Student: The target is a NUDIX hydrolase from Bacillus.

Target sequence: MEEVKVVYALIKSKCNQILMVDNHEGHWSLPGGRVEPDETLIEAAIREVYEETGFEVEIGNLIAVNEAKYVKRNHHAILFTFEARIVGGTEAIKKPNEILQIEWVDIEQANERMPYYSGGLNKMLTGYALYNNQGTIG

Starting minibinder sequence: MSEAEKLIAKFERWAKKQYRKMLRAIATAAELYGDGSPEFREAVRESTESFQASIEYRFKELLEKIEAQ

In silico complex, binder last:
Amino acid sequence: MEEVKVVYALIKSKCNQILMVDNHEGHWSLPGGRVEPDETLIEAAIREVYEETGFEVEIGNLIAVNEAKYVKRNHHAILFTFEARIVGGTEAIKKPNEILQIEWVDIEQANERMPYYSGGLNKMLTGYALYNNQGTIG
Amino acid sequence: MSEAEKLIAKFERWAKKQYRKMLRAIATAAELYGDGSPEFREAVRESTESFQASIEYRFKELLEKIEAQ
Repeated sequence: MEEVKVVYALIKSKCNQILMVDNHEGHWSLPGGRVEPDETLIEAAIREVYEETGFEVEIGNLIAVNEAKYVKRNHHAILFTFEARIVGGTEAIKKPNEILQIEWVDIEQANERMPYYSGGLNKMLTGYALYNNQGTIG
Repeated sequence: MSEAEKLIAKFERWAKKQYRKMLRAIATAAELYGDGSPEFREAVRESTESFQASIEYRFKELLEKIEAQ
């Protein structure tokens, strides 16, 4: 089974809305995707948010780690969710073949779309873990 | 309603939403950066290009689905 790393960015507006992307035909998620070779988790999160939404973000604390084995794809995935905030850019879909649309949705609707976050997004927003990029160690 | 008419209606509802979002993004950029700024001009370019690319891709997909009927 191929081991894959996935990152997601949880971006909340001051109106308590969550930025979500439609990955085609109603498959909604947080902005994010697979970490590419030689990327840190943070670099991947920044790149994916920009590519999917046009927004430039700063990545904050790690707030969830999910693990799943996807039998049909033959993937063993570790999925990292970070808090993030918009610091620039303009809402724009850069990959229309992958992203159908972008929505700001309330937390209740986000929870309905993402039941795999145990206890819901409100619980995630009250906890965190430190992420430390130690770089390349010789 | 025929299958083609259903597909066209779904596309139309989606396209109208994308158009409104593009206009709101431009208006937001004018408010945030000022309409004489290079940041505003870049925001207009990016929002417009995003809308155009999305419409083009999804319209081609619509036509393929209709032809497959």

All structures and binding outcomes here are computed predictions, not measurements.

What do the binder changes K21F, E46D and S54Q do?

Tutor: They give a much poorer predicted binder, with no reliable placement on the target. In the starting design, our baseline, Lys21 forms a salt bridge with target Glu91 and hydrogen bonds to the backbone of target Ile102, while Glu46 pairs with target Lys94. Phenylalanine has no charge and aspartate has less reach, so both pairings may suffer, though no change is isolated.

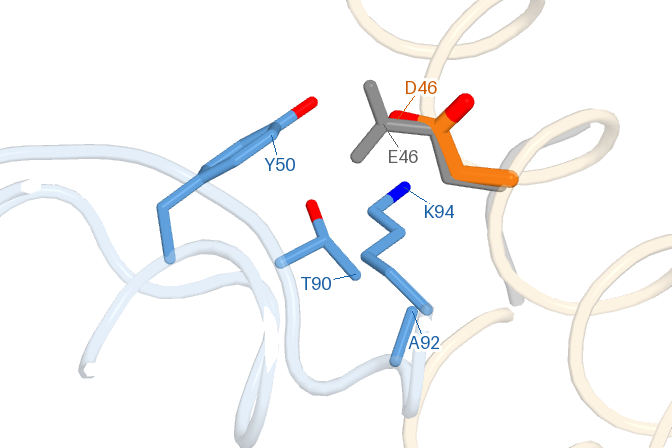
E46D, with the old side chain gray, the new one orange, and target Tyr50, Thr90, Ala92 and Lys94 blue. These views use one predicted model apiece and draw its polar contacts as dashes; the text follows the consensus of the predictions, so the two can differ.

Student: What about A43V, E46D and R58P?

Tutor: This design underperforms badly in silico and has no dependable pose. All three changes lie in the binder's second helix, where Ala43 rests against target Thr90 and Arg58 against target Leu100. Proline could disrupt that helix, but the other changes may contribute.

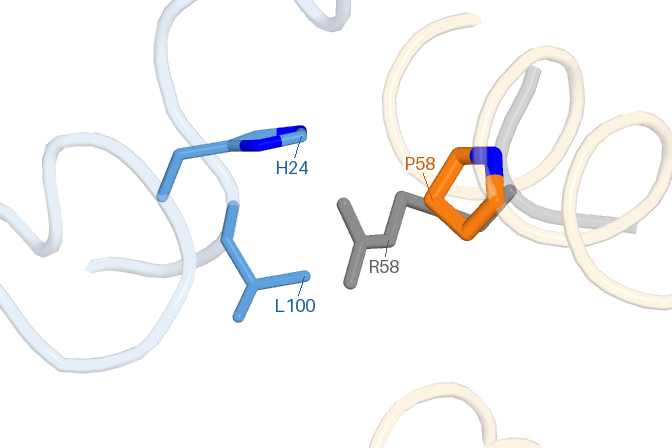
R58P overlaid on the baseline pose, with target His24 and Leu100.

Student: And K21E, Y33L and Y57Q?

Tutor: The result is a poorer predicted binder, sitting in a different pose. Binder position 21 loses its salt bridge, and Gln57 lacks the tyrosine's packing against target Pro96 and Asn97. Binder Leu33 only grazes target Arg73 and His75, which probably offers little compensation.

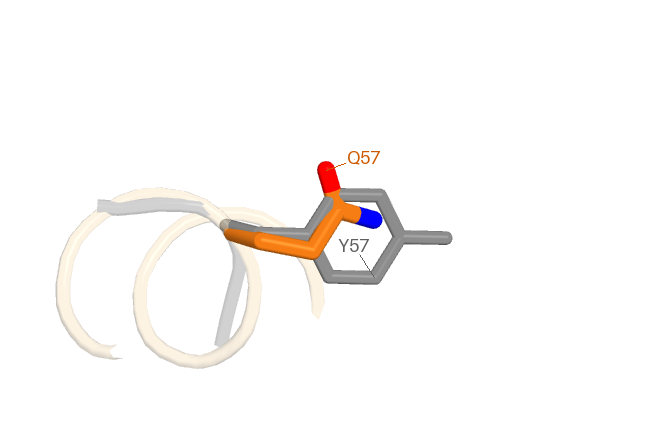
Y57Q, with the old binder overlaid on the new pose.

Student: How do W14L, E46Y and S47N fare?

Tutor: They underperform heavily in silico, leaving the placement uncertain. In the baseline's first helix, Trp14 lies against target Leu100 and Gln101 and hydrogen bonds to the Leu100 backbone. A leucine side chain cannot make that bond, and tyrosine cannot form the salt bridge to target Lys94. Either loss could matter.

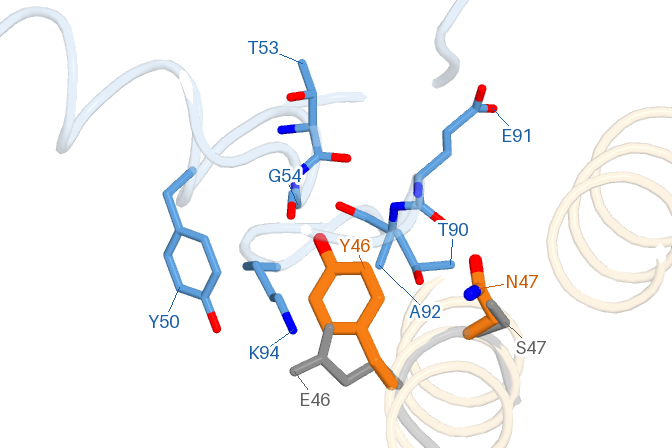
E46Y and S47N overlaid on the baseline pose, with target residues including Tyr50, Thr90, Glu91 and Lys94.

Student: What happens with K17T, Y33S and S47Y?

Tutor: Predicted binding is far poorer, and no trustworthy pose emerges. Binder Lys17 normally hydrogen bonds to target Gln101 and pairs with target Glu103, and threonine is probably too short to reach either. Tyrosine may also crowd target Thr90 and Glu91, which binder Ser47 only brushes.

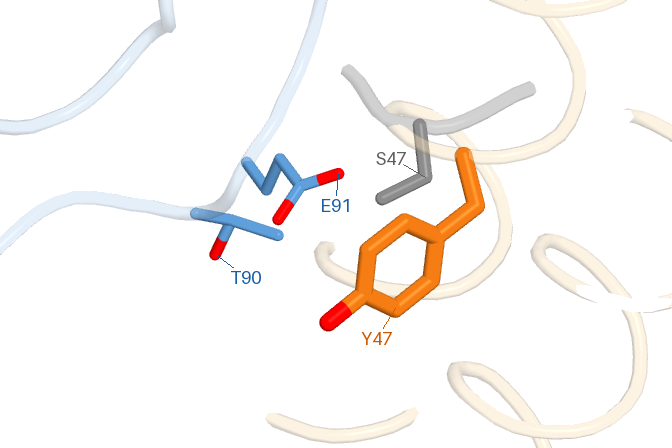
S47Y with target Thr90 and Glu91.

Student: And S50V alone?

Tutor: That single change makes a much poorer predicted binder, without a reliable pose. Binder Ser50 nestles against target Ala92 and Ile93 and hydrogen bonds to the Ile93 backbone. Valine removes the hydroxyl and adds branched bulk, which suggests that this site needs a small polar residue.

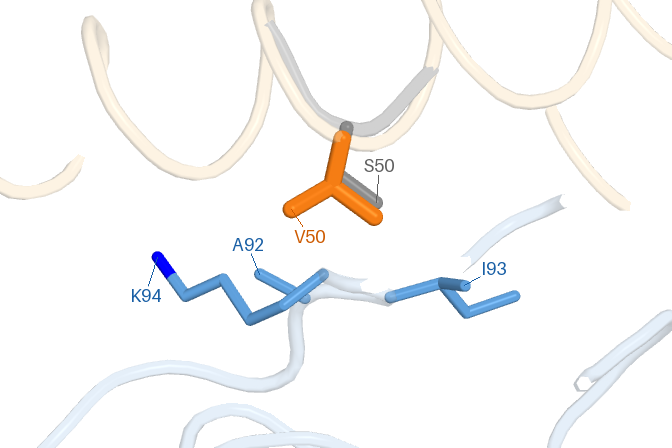
S50V overlaid on the baseline pose, with target Ala92, Ile93 and Lys94.

Student: What does A53Y do?

Tutor: It underperforms the baseline in silico. Both alanine and tyrosine make only light contact with target Pro96, so the ring adds no evident packing. The contacts do not explain the drop.

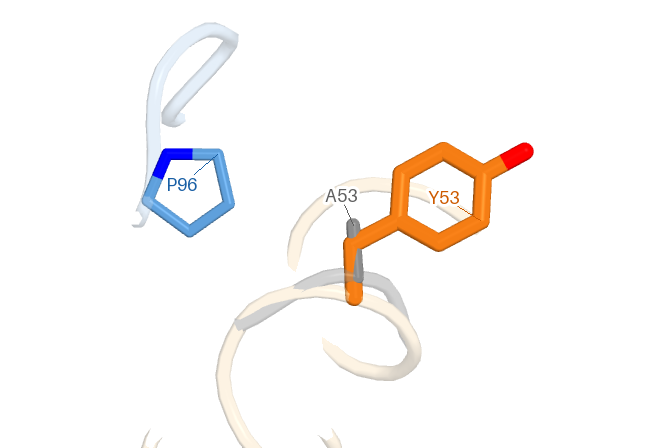
A53Y with target Pro96.

Student: How about R58N?

Tutor: This is a far better predicted binder, and it becomes the baseline. Binder Arg58 leans on target Leu100, whereas Asn58 lightly meets target His24, Pro96 and Leu100. Removing a long, charged side chain beside a hydrophobic residue may ease the fit, though no new bond accounts for so large a gain.

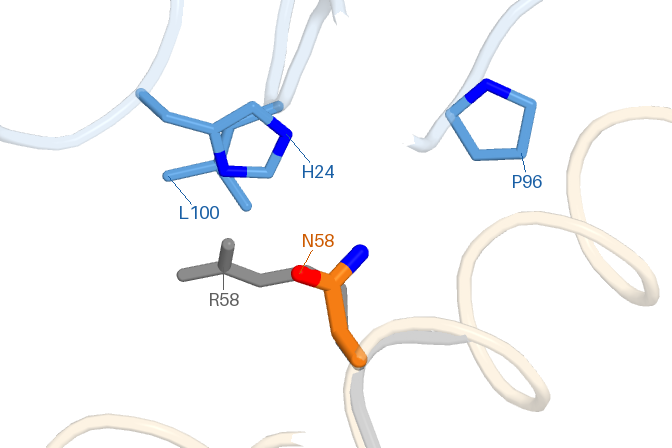
R58N with target His24, Pro96 and Leu100.

Student: From there, what do E46D, Y57L and N58E give?

Tutor: A design that greatly underperforms in silico and adopts another pose. Binder Asp46 pairs with target Lys72 instead of Lys94. Binder Tyr57 lies against target His24, Pro96 and Asn97 in the baseline, but neither Leu57 nor Glu58 keeps a consistent contact, so this end of the helix appears to lose its hold.

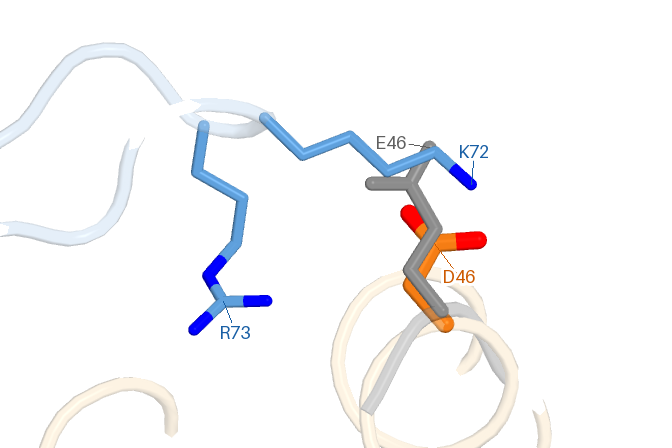
E46D with target Lys72 and Arg73, the old binder overlaid on the new pose.

Student: What about K16A, S54H and Y57F?

Tutor: Together they make a far poorer predicted binder. Binder His54 gains packing against target Ile93 and Pro96, plus hydrogen bonds to the target backbone at Ile99 and Leu100. Binder Phe57 still meets target Pro96 and Asn97, and position 16 stays out of contact. However, position 57 loses target His24, and binder Lys65 loses its salt bridge to target Glu25. New hydrogen bonds evidently do not guarantee improvement, and the cause remains unclear.

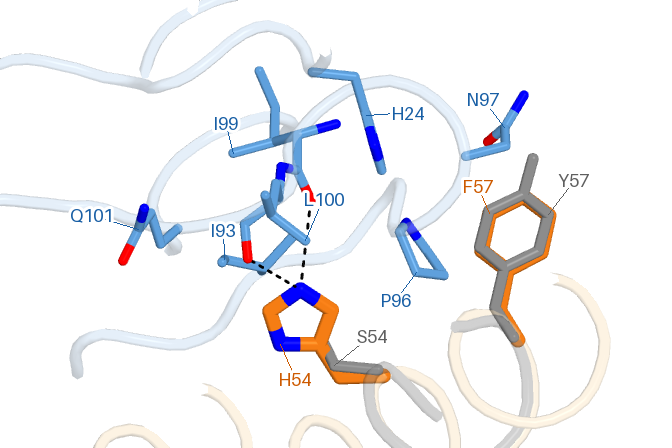
S54H and Y57F with target residues including His24, Ile93, Pro96, Ile99 and Leu100.

Student: And K21S, A43G and A53M?

Tutor: This design outperforms the baseline in silico, so all three changes carry forward. Binder Ser21 merely brushes target Glu91, Gly43 has less contact with target Thr90, and Met53 lightly spans target Ile93, Lys94 and Pro96. The salt bridges from binder positions 21 and 65 both disappear. Smaller residues and a flexible methionine might let the helices settle better, but the contacts give no clear explanation.

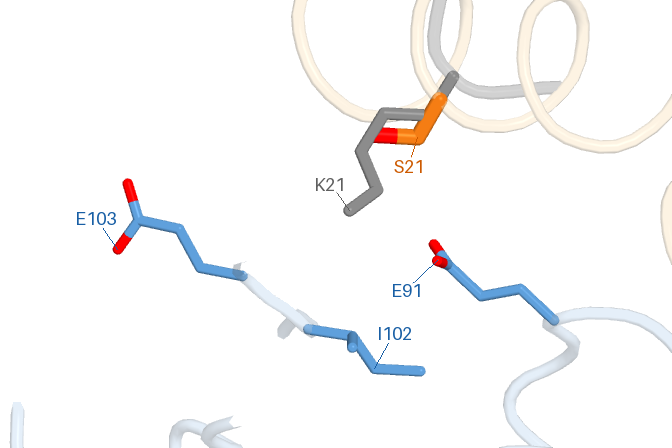
K21S with target Glu91, Ile102 and Glu103.

Student: What does A4T do?

Tutor: Predicted binding is about the same, and the baseline keeps Ala4. Neither side chain engages the target from this spot early in the first helix.

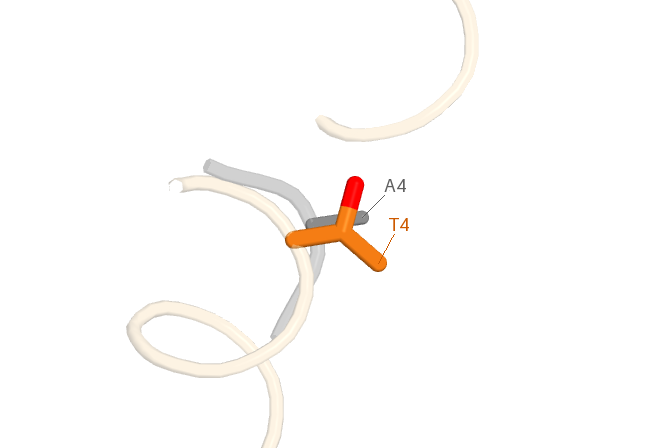
A4T, with no target residue near enough to draw.

Student: And Y33W?

Tutor: It yields a poorer predicted binder. In the current baseline, Tyr33 hydrogen bonds to the backbone of target Gly89, while tryptophan makes no lasting contact. The larger ring, lacking a hydroxyl, probably cannot reproduce that geometry.

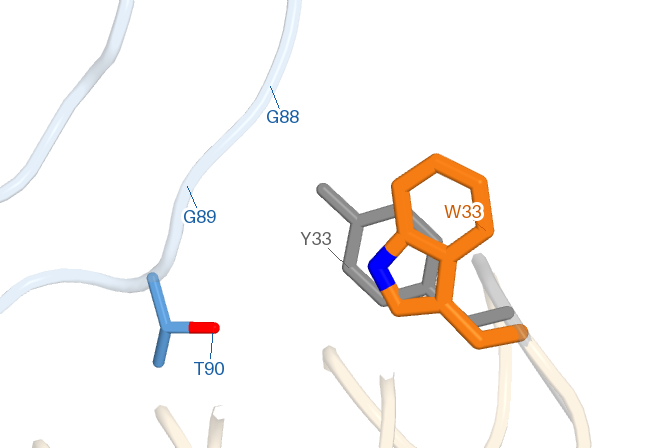
Y33W with target Gly88, Gly89 and Thr90.

Student: How does E46Y fare by itself?

Tutor: It underperforms sharply in silico. The salt bridge to target Lys94 gives way to glancing contacts with target Tyr50, Ala92 and Lys94, and binder Trp14 loses its packing against target Gln101. This points to a need for the glutamate's charge pairing.

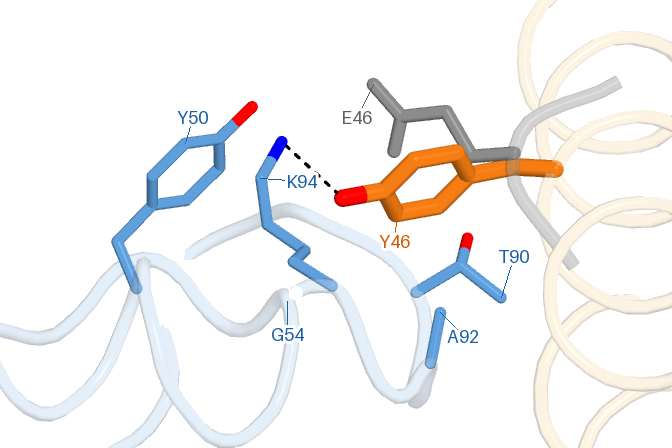
E46Y with target residues including Tyr50, Ala92 and Lys94.

Student: What comes of S2T, S21D and L32M?

Tutor: They produce a better predicted binder, which becomes the baseline. Binder Thr2 stays off the interface, Met32 now grazes target Ile86, Val87 and Gly88, and Asp21 sits near target Glu91, normally an unfavorable meeting of like charges. Meanwhile, binder Lys17 gains a hydrogen bond to the backbone of target Ile102 and packing against target Glu103. These gains may outweigh the repulsion, but no single change can take the credit.

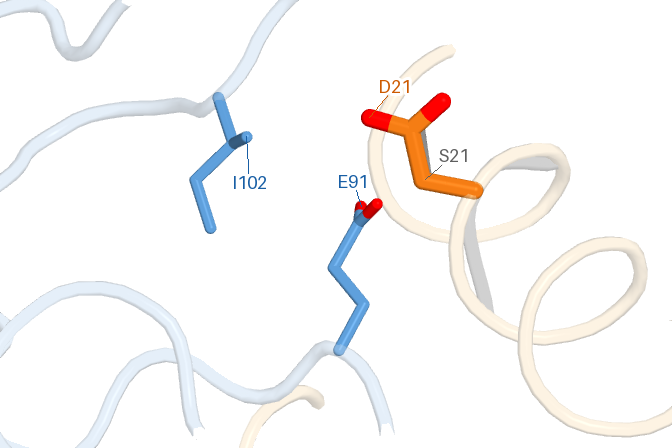
S21D with target Glu91 and Ile102.

Student: What about K10E?

Tutor: The design is roughly level with the baseline in silico, and Lys10 stays. This first-helix position has no consistent target partner with either charge, which probably explains the tolerance.

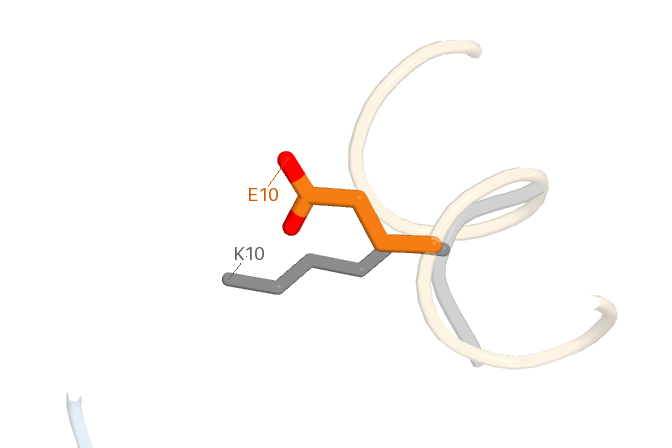
K10E, with no target residue near enough to draw.

Student: And K17H, E46Q and Y57H?

Tutor: That combination is a much poorer predicted binder. Binder His17 only brushes target Gln101, losing the lysine's hydrogen bonds. Binder Glu46 bonds to target Tyr50 and pairs with target Lys94, whereas neutral Gln46 manages just a hydrogen bond to that lysine. Binder His57 retains packing against target Pro96 and Asn97, so positions 17 and 46 seem the likelier causes.

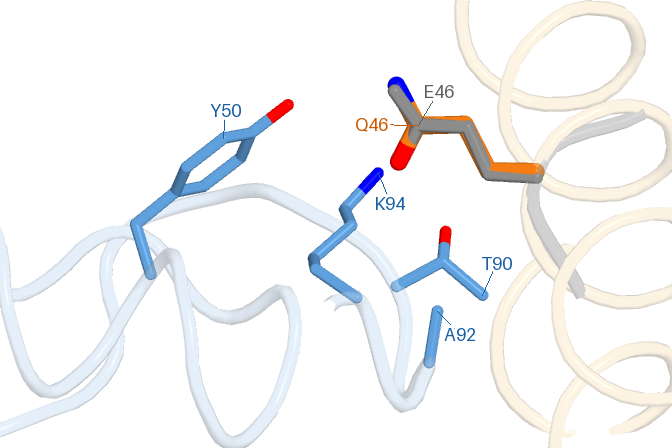
E46Q with target Tyr50, Thr90, Ala92 and Lys94.

Student: What does G43Y do?

Tutor: It underperforms by a wide margin in silico. Tyrosine makes fuller contact with target Thr90, but binder Lys17 loses its contacts with target Ile102 and Glu103, and binder Asp21 is no longer close to target Glu91. The bulky ring may wedge the first helix away from the target.

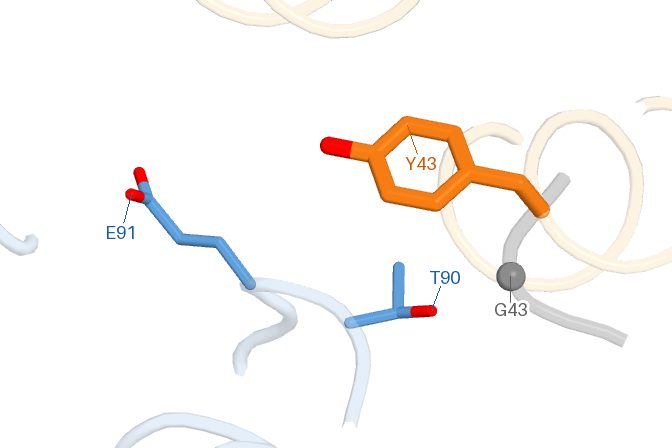
G43Y with target Thr90 and Glu91.

Student: How about A25H, M32W and S50L?

Tutor: Predicted binding is far poorer, and the binder cannot be placed reliably. In the baseline, Ala25 skims target Thr90 and Glu91, and Met32 skims target Ile86 through Gly88, so larger rings might crowd both sites. Leucine also removes the hydroxyl of binder Ser50, echoing S50V, although its effect is not isolated here.

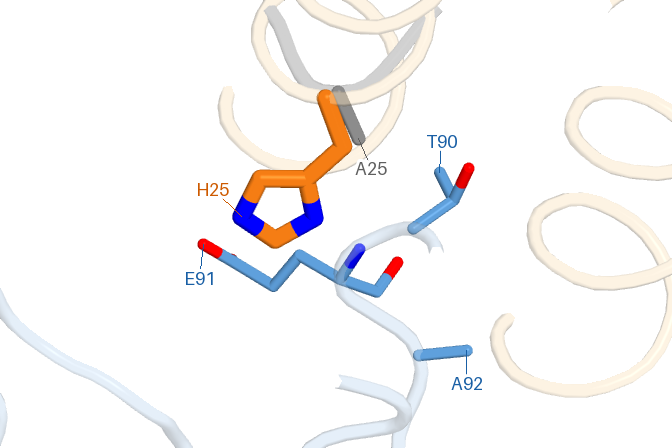
A25H overlaid on the baseline pose, with target Thr90, Glu91 and Ala92.

Student: Which design is best overall?

Tutor: The one carrying S2T, K21D, L32M, A43G, A53M and R58N relative to the start. It is a far better predicted binder than the starting design, with a confidently modelled interface.

Its sequence is: MTEAEKLIAKFERWAKKQYRDMLRAIATAAEMYGDGSPEFREGVRESTESFQMSIEYNFKELLEKIEAQ

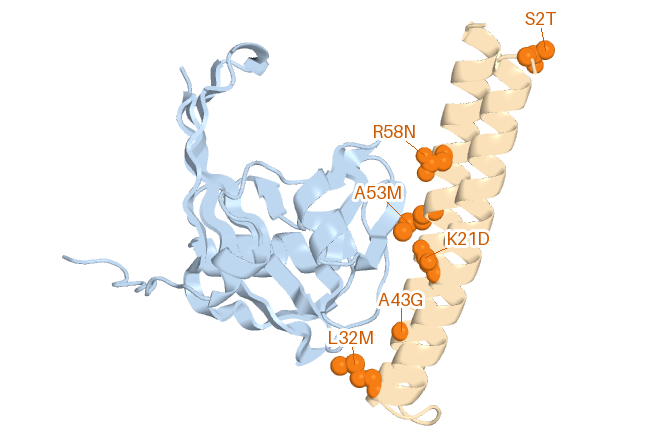
The final complex, with the target pale blue, the binder pale orange and side chains that differ from the start as orange spheres.

Student: So what does this target want from a binder?

Tutor: The predictions favor two helices that engage the target from Gly88 to Glu103, often through its backbone. On the binder's first helix, that means aromatic hydrogen bond donors, Trp14 at target Leu100 and Tyr33 at target Gly89, plus a long, positive Lys17 reaching target Gln101 through Glu103. On the second, it means acidic Glu46 for target Lys94 and Tyr50, small polar Ser50 for the backbone of target Ile93, and a ring such as Tyr57 against target Pro96 and Asn97. Single changes support binder positions 33, 46 and 50, while the case for 14, 17 and 57 rests on contacts and combined changes.

The predictions also favor asparagine over arginine at binder position 58, and do not require a salt bridge at 21. They disfavor bulky rings at 43 and 53, hydrophobic replacements for Ser50, and giving up Glu46.